# A minibinder against a bacterial DUF3299 domain-containing protein

The starting design is a 78-residue minibinder that lays a helix and three strands against a bacterial DUF3299 domain-containing protein. Nothing here rests on measurement: every structure and outcome is predicted.

Target: MKFRHSFMALALALAVTLPIGAEDLSFDEIYSGYDAEGLTFSDKTTSLEGGTVTISGYMAPPLTPTIHFFVLTEVPMSVCPFCSSDADWPDNIIVVKVDDPITALPYDTPITVTGTLEIGSETDEETGFVSQLRIRATSIES

Starting design: QWSREEILERIRRRLERVMRSPEAVDAIVERVREEMPANAIGALGFPRREGNVFSRRFVLALRDGGQAQIDATAVDPQ

Predicted starting complex, target first:
Amino acid sequence: MKFRHSFMALALALAVTLPIGAEDLSFDEIYSGYDAEGLTFSDKTTSLEGGTVTISGYMAPPLTPTIHFFVLTEVPMSVCPFCSSDADWPDNIIVVKVDDPITALPYDTPITVTGTLEIGSETDEETGFVSQLRIRATSIES
Amino acid sequence: QWSREEILERIRRRLERVMRSPEAVDAIVERVREEMPANAIGALGFPRREGNVFSRRFVLALRDGGQAQIDATAVDPQ
Repeated sequence: MKFRHSFMALALALAVTLPIGAEDLSFDEIYSGYDAEGLTFSDKTTSLEGGTVTISGYMAPPLTPTIHFFVLTEVPMSVCPFCSSDADWPDNIIVVKVDDPITALPYDTPITVTGTLEIGSETDEETGFVSQLRIRATSIES
Repeated sequence: QWSREEILERIRRRLERVMRSPEAVDAIVERVREEMPANAIGALGFPRREGNVFSRRFVLALRDGGQAQIDATAVDPQ
């Protein structure tokens, strides 16, 4: 038995590798606590900053018909309850930035977003919308 | 679509990540169970804490496209 089972077993163990580059992120993984300043990001969320993530949800009704960003929600919302300037930030949304403007999808169409995770405060100059967590999208699948 | 039990389980998991007392989590989950419309398909949650008092406003998505709101509060000691 010259080819040894262990050599073939090692080769077989290397035959099944998942693609490197995108990590699944779910809404219930984003935050891990609540301190004096509010919601705190999980270790998973902070470890993924600048990396490629994939997350699924729904497109909240947009502020404009042609959009450069949208809010991805865990549940389909026909009316955006957080799009006023006075609304608190819900714990199951994330902002999606798009380089090329897109036309809004129906609020009840499930979508999957892949892109680069960004953490930190950013104000959209056109709308004044402030976000703390974003995906800069490379693909949006519906 | 999530079932009623799946909606409540997702809410519980979310609360367990940000709350300290299992009894306080149970109190909020039971308030939602009591008031949740039969046609609810999910919820957005808006957490707040003032000292030992934790609250969460739930905005429920309904199958007909409507929305409902539930406010739940519990004492959640450190």

The binder's first strand hydrogen-bonds through its backbone to target D91 and N92, while its L44, F46 and P47 meet largely nonpolar side chains. Arginines on the first helix face the target's acidic D28, E74 and D91.

Each mutant is compared with the reference, the best design so far. Replaced residues are always the binder's, and their contact partners the target's.

## R10→K, F46→V, R48→K and F54→Y

R10 and R48 form salt bridges with target E74 and D88, respectively. F46 rests on F82, D88 and P90, and F54 grazes Y34. This mutant's predicted grip is about as tight as before, so the reference stays.

K10 keeps its bridge and V46 its packing partners, while K48 lets go of D88, suggesting that this last bridge is dispensable here.

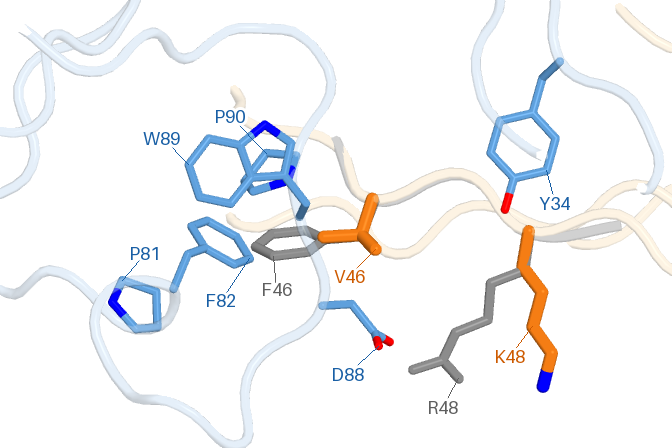
F46→V and R48→K, with old side chains gray, new ones orange, and target residues including Y34, F82, D88 and P90 blue. In every panel, a dashed line is a polar contact in that particular model; the text follows the consensus of the predictions, so the two can differ.

## W2→F, G45→Q, S55→T and V59→I

W2 touches target E74 and V75, the G45 backbone bonds to D91 and N92, and V59 meets M77 and P81. S55 has no lasting partner. These replacements are expected to lower affinity sharply.

F2 loses E74, Q45 loses N92 and I59 loses P81. Any of these losses could contribute.

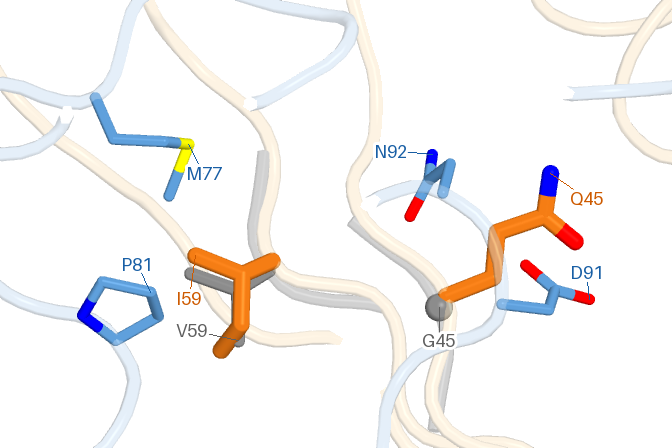
G45→Q and V59→I beside target M77, P81, D91 and N92.

## A43→V, P47→R and Q67→S

The A43 backbone bonds to target N92, P47 nestles against Y34, L39 and D91, and Q67 touches M77 and bonds to the V79 backbone. Against the reference, this mutant loses heavily on predicted affinity.

It cannot be placed reliably on the target, so contacts offer no explanation.

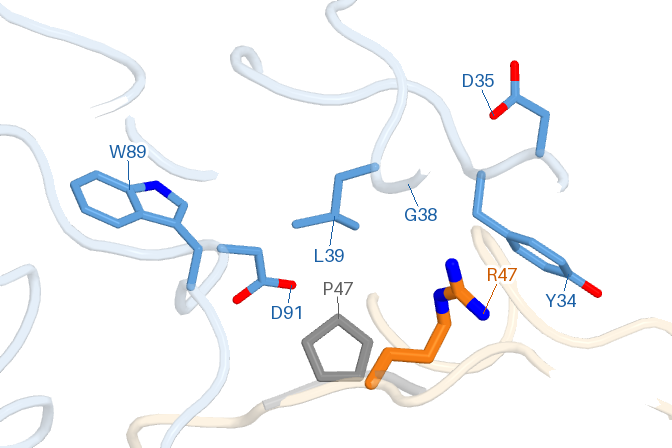
P47→R beside target Y34, L39, W89 and D91.

## R13→E, R14→M and F46→I

R13 pairs with target D28, R14 bridges to E74 and D91, and F46 covers F82, D88 and P90. In a word, the prediction is worse.

The salt bridges at 13 and 14 disappear, and I46 no longer reaches F82. E13 also puts negative charge beside D28, so repulsion may add to the cost.

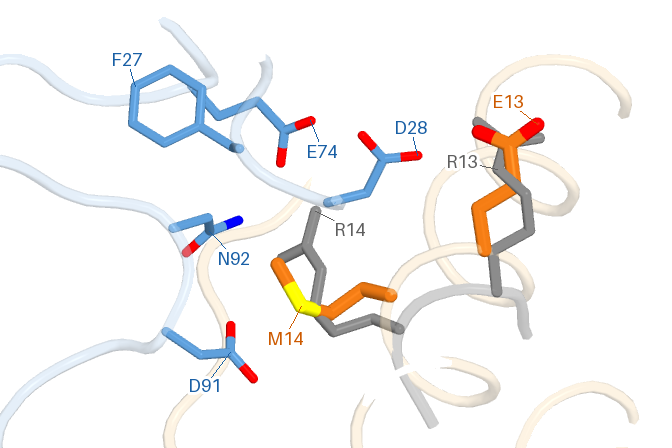
R14→M and R13→E beside target F27, D28, E74 and D91.

## P47→R

P47 sits in the first strand against target Y34, L39 and D91. When you put arginine here alone, predicted affinity falls steeply.

R47 retains only Y34. Proline's compact, rigid ring probably fits this site in a way that a long, charged chain cannot.

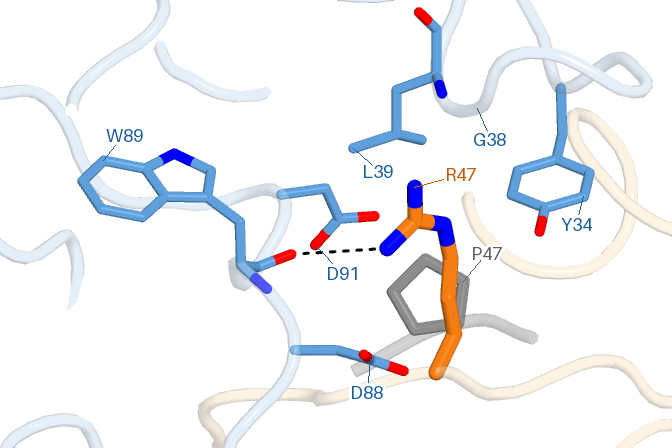
P47→R among target Y34, L39, D88 and D91.

## R14→H, A43→V, P47→R and Q67→S

R14 bridges to target E74 and D91, A43 bonds to N92, P47 meets Y34, L39 and D91, and Q67 contacts M77 and V79. The modelled interaction loses much of its strength against the reference.

No dependable binding arrangement emerges. P47→R, already damaging alone, could be enough to account for the decline.

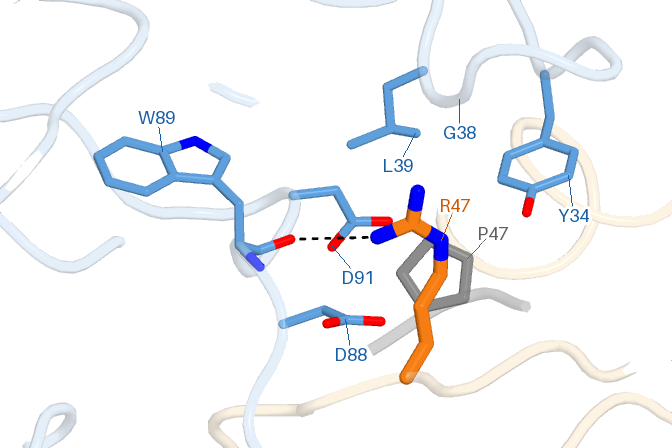
P47→R near target Y34, L39, W89 and D91.

## G45→Y, R49→F, F54→Y and Q67→M

G45 bonds to target D91 and N92, R49 leans on Y34, F54 brushes that same ring, and Q67 contacts M77 and V79. The computed grip is hardly tighter or looser, and the reference is unchanged.

Y45 preserves the backbone bonds and adds packing, so a large side chain can fit here. F49 extends to G38 and L39, Y54 settles on Y34, and M67 trades a hydrogen bond for nonpolar contact. Contacts lost along the binder's helix may offset these gains.

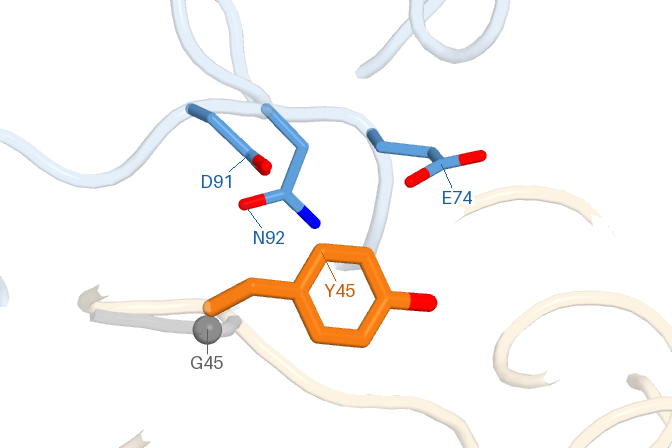
G45→Y beside target E74, D91 and N92.

## A43→S, L44→Q and R48→K

A43 bonds to target N92, L44 lies among V75, M77, P81 and F82, and R48 pairs with D88. These replacements are expected to lower affinity.

S43 keeps its backbone bond and K48 loses its bridge. Q44 gains a hydrogen bond to N92 but leaves P81 and F82. A polar amide is probably a poor substitute for leucine in this greasy patch, though its effect is not isolated.

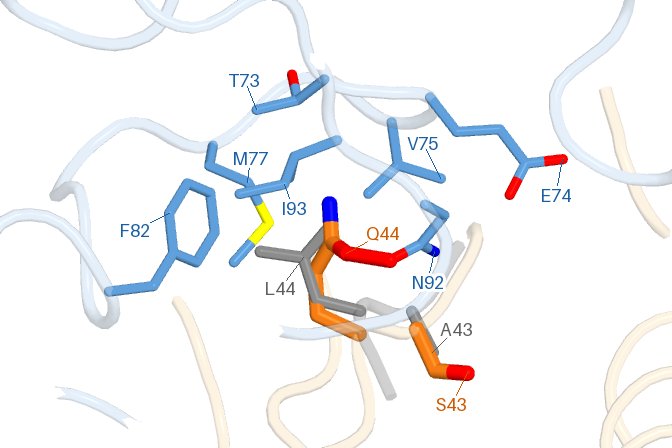
L44→Q and A43→S beside target V75, M77, F82 and N92.

## P47→K

Lysine replaces the proline that touches target Y34, L39 and D91. Against the reference, the mutant loses by a wide margin on predicted affinity.

K47 holds only Y34, and the backbone bond between binder G45 and target D91 disappears. The proline may therefore help position the strand as well as supply packing.

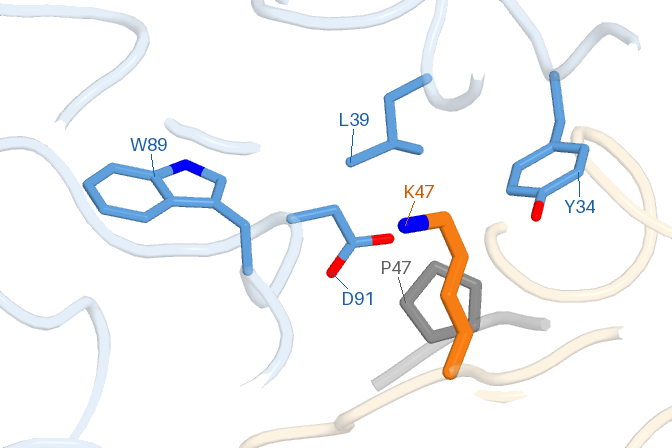
P47→K beside target Y34, L39, W89 and D91.

## W2→L, S3→T, R14→N and Q67→F

W2 lies on target E74 and V75, S3 has no regular contact, R14 bridges to E74 and D91, and Q67 meets M77 and V79. In short, the prediction is far worse.

The binder's position becomes too uncertain to trace the decline to any contact.

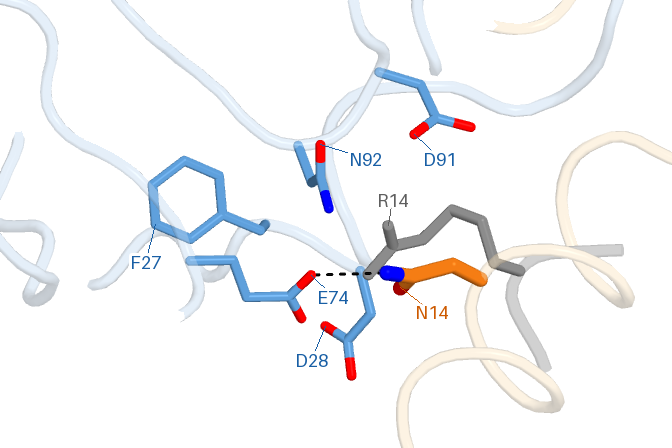
R14→N beside target D28, E74 and D91.

## R14→N

R14 rests on target D28 and bridges to E74 and D91. With asparagine as the only replacement, predicted affinity drops a long way.

N14 merely skims D91, and binder R13 loses its bridge to D28. The helix seems to give up contacts and gain nothing in return.

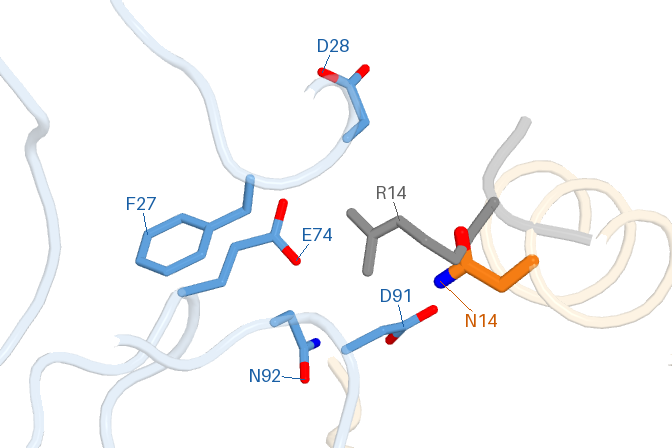
R14→N among target F27, D28, E74, D91 and N92.

## F46→V, R57→Y and A61→Q

F46 covers target F82, D88 and P90. In the second strand, R57 has no steady partner and A61 just reaches P76 and M77. The predicted interaction roughly keeps the strength of the reference, which stays in place.

V46 retains its partners, Y57 meets F82, and Q61 hydrogen-bonds to S78. However, binder I41 loses P76 and L44 loses P81, so gains and losses may cancel.

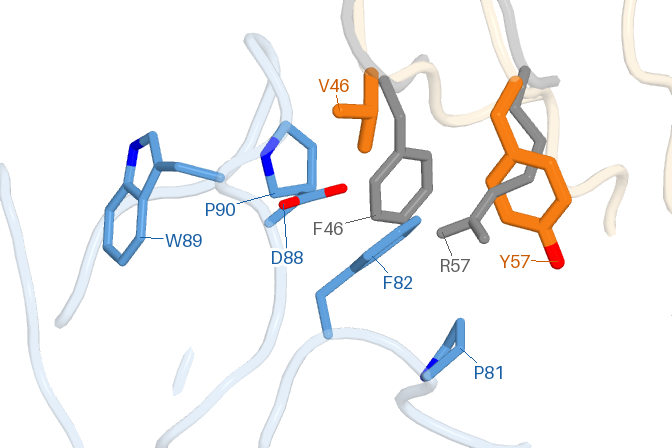
F46→V and R57→Y beside target F82, D88 and P90.

## R14→D

Aspartate reverses the charge of the arginine that bridges to target E74 and D91. The predicted grip is tighter than before, and this mutant becomes the reference.

The local contacts do not explain this, since D14 sits near the like-charged D91. Elsewhere, binder R10 gains packing on D28, L44 on N92 and A61 on V75, while W2 loses its packing. A shift in seating might compensate, one that asparagine does not produce.

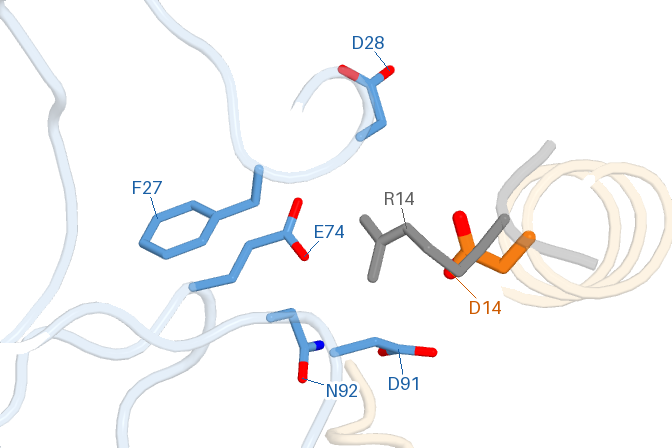
R14→D beside target D28, E74 and D91.

## R17→E, G45→S, R48→L and V59→I

In the new reference, R17 touches target D28 and S32, G45 bonds to D91 and N92, R48 pairs with D88, and V59 meets M77 and P81. The replacements are expected to reduce affinity greatly.

The model finds no trustworthy placement. Making the binder more negative against an acidic surface is one possible cause.

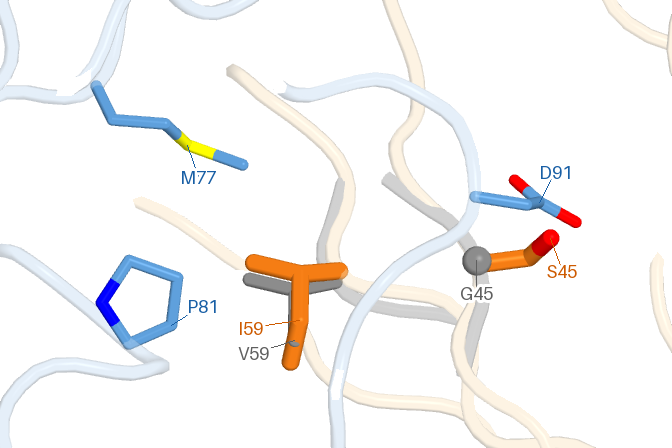
G45→S and V59→I, overlaid on the earlier design's pose, beside target M77, P81 and D91.

## G45→Q

G45 has no side chain and holds target D91 and N92 through its backbone. Against the reference, the glutamine mutant loses badly on computed affinity.

The bond to N92 goes, binder L44 also loses N92, and binder F46 and V59 leave P81. Since tyrosine fits in an earlier combination, disturbed seating in this particular sequence is a likelier cause than bulk alone.

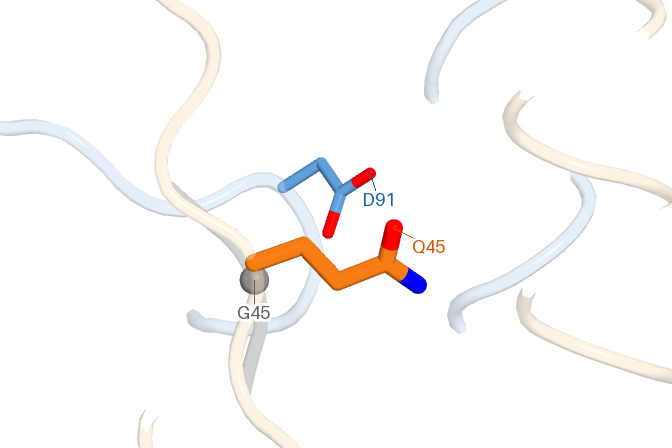
G45→Q beside target D91.

## D14→R, R17→K, G45→Q and L60→W

D14 lies near target D91, R17 touches D28 and S32, G45 bonds to D91 and N92, and L60 makes no sustained contact. In a word, the prediction is better, and all four replacements carry forward.

R14 regains its bridge to E74, K17 bonds to the D28 backbone, and W60 has no steady partner. Q45 now keeps both backbone bonds. Its effect appears to depend on the surrounding sequence, and no single replacement can take the credit.

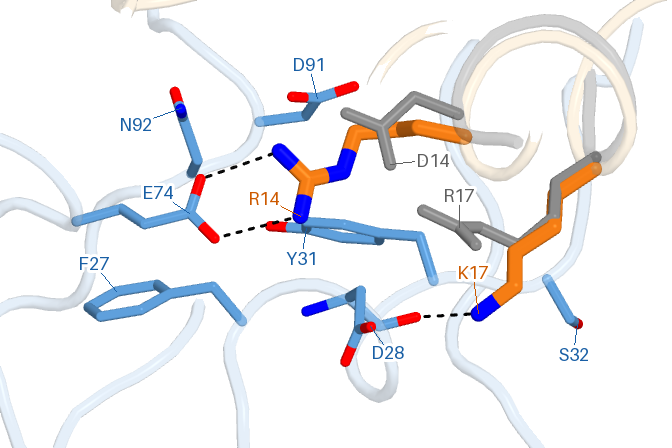
R17→K and D14→R beside target D28, S32, E74 and D91.

## P47→K with Q45 present

P47 still rests on target Y34, L39 and D91. When you put lysine here in this reference, predicted affinity falls sharply.

K47 keeps Y34 and L39 and even bridges to D88, but binder L44 loses F82 and P90, and F46 loses W89. The new salt bridge apparently cannot repay the disruption along the strand.

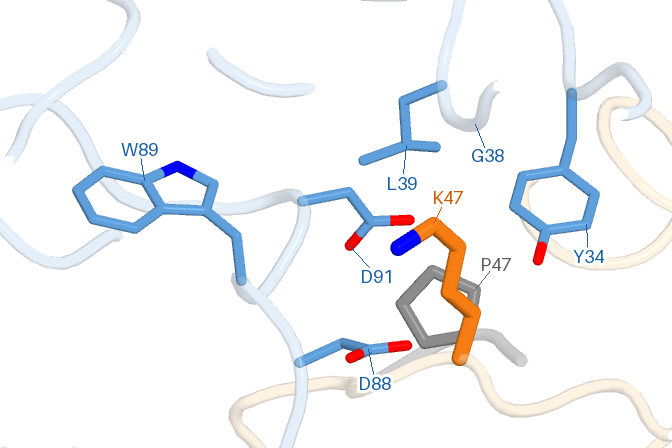
P47→K beside target Y34, L39, D88 and W89.

## E34→R, G42→W and Q67→I

Binder E34, in the second helix, has no lasting target contact. G42 grazes target V75, while Q67 touches M77 and V79 and bonds to the backbone of S78 and V79. The modelled interaction gains strength over the reference, and all three replacements are kept.

W42 lies across E74 and V75 and hydrogen-bonds to E74. I67 keeps the packing without the hydrogen bonds. The added indole surface plausibly helps, and R34, though without a partner, might attract the acidic target from afar, but these effects are not separated.

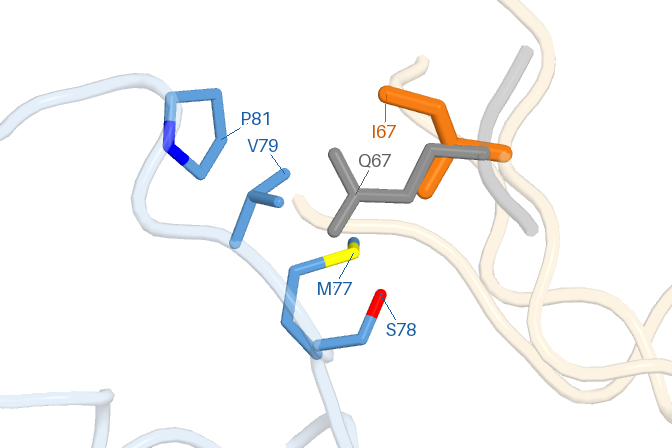
Q67→I beside target M77, S78, V79 and P81.

## A43→V, L44→M, F46→L and R49→E

Along the first strand, A43 bonds to target N92, and L44 meets V75, M77, P81 and F82. F46 covers F82, D88, W89 and P90, and R49 holds Y34. This mutant's predicted grip is far looser than before.

Its placement is unreliable, so the cause stays open. Altering so much of the central strand may spoil its fit.

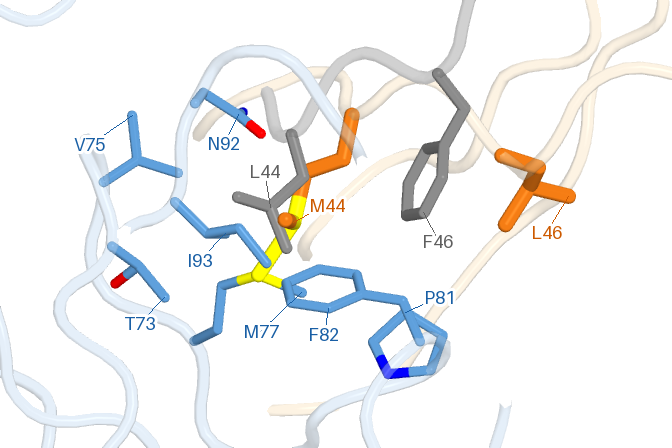
L44→M and F46→L beside target V75, M77, P81 and F82.

## The final design

The best design carries R17→K, E34→R, G42→W, G45→Q, L60→W and Q67→I, with position 14 back at arginine. It is predicted to bind far better than the start, with a confidently modelled interface.

Final design: QWSREEILERIRRRLEKVMRSPEAVDAIVERVRREMPANAIWALQFPRREGNVFSRRFVWALRDGGIAQIDATAVDPQ

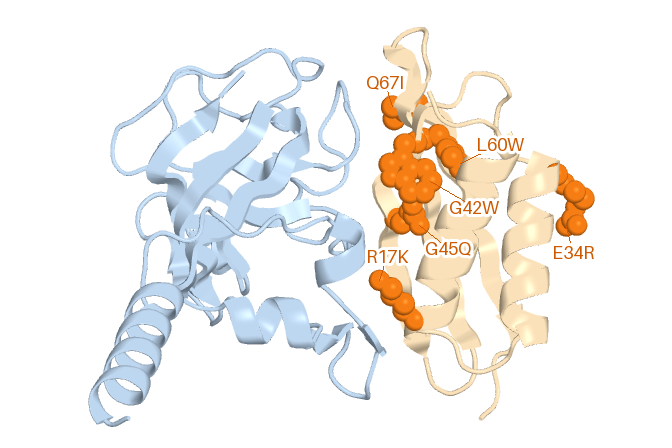
The final complex, with the target pale blue, the binder pale orange, and side chains that differ from the start as orange spheres.

## What this target wants from a binder

The predictions favor a first strand whose backbone at 43 and 45 bonds to target N92 and D91. Proline at binder position 47, against target Y34 and L39, is the clearest preference. Leucine at 44 appears to suit the target's V75, M77, P81 and F82. Position 46 accepts nonpolar phenylalanine or, in the combinations tried, valine. Tryptophan at 42 and isoleucine at 67 are favored as a set with arginine at 34.

On the helix, the favored design pairs R14 with target E74 and K17 with the target's D28 backbone. Charge alone is an unreliable guide at 14, where aspartate also improves on the start.

The predictions argue against lysine or arginine at 47, asparagine at 14 and, more tentatively, glutamine at 44 or acidic residues at 13 and 17. They favor glutamine at 45 only in sequences that preserve both of its backbone bonds.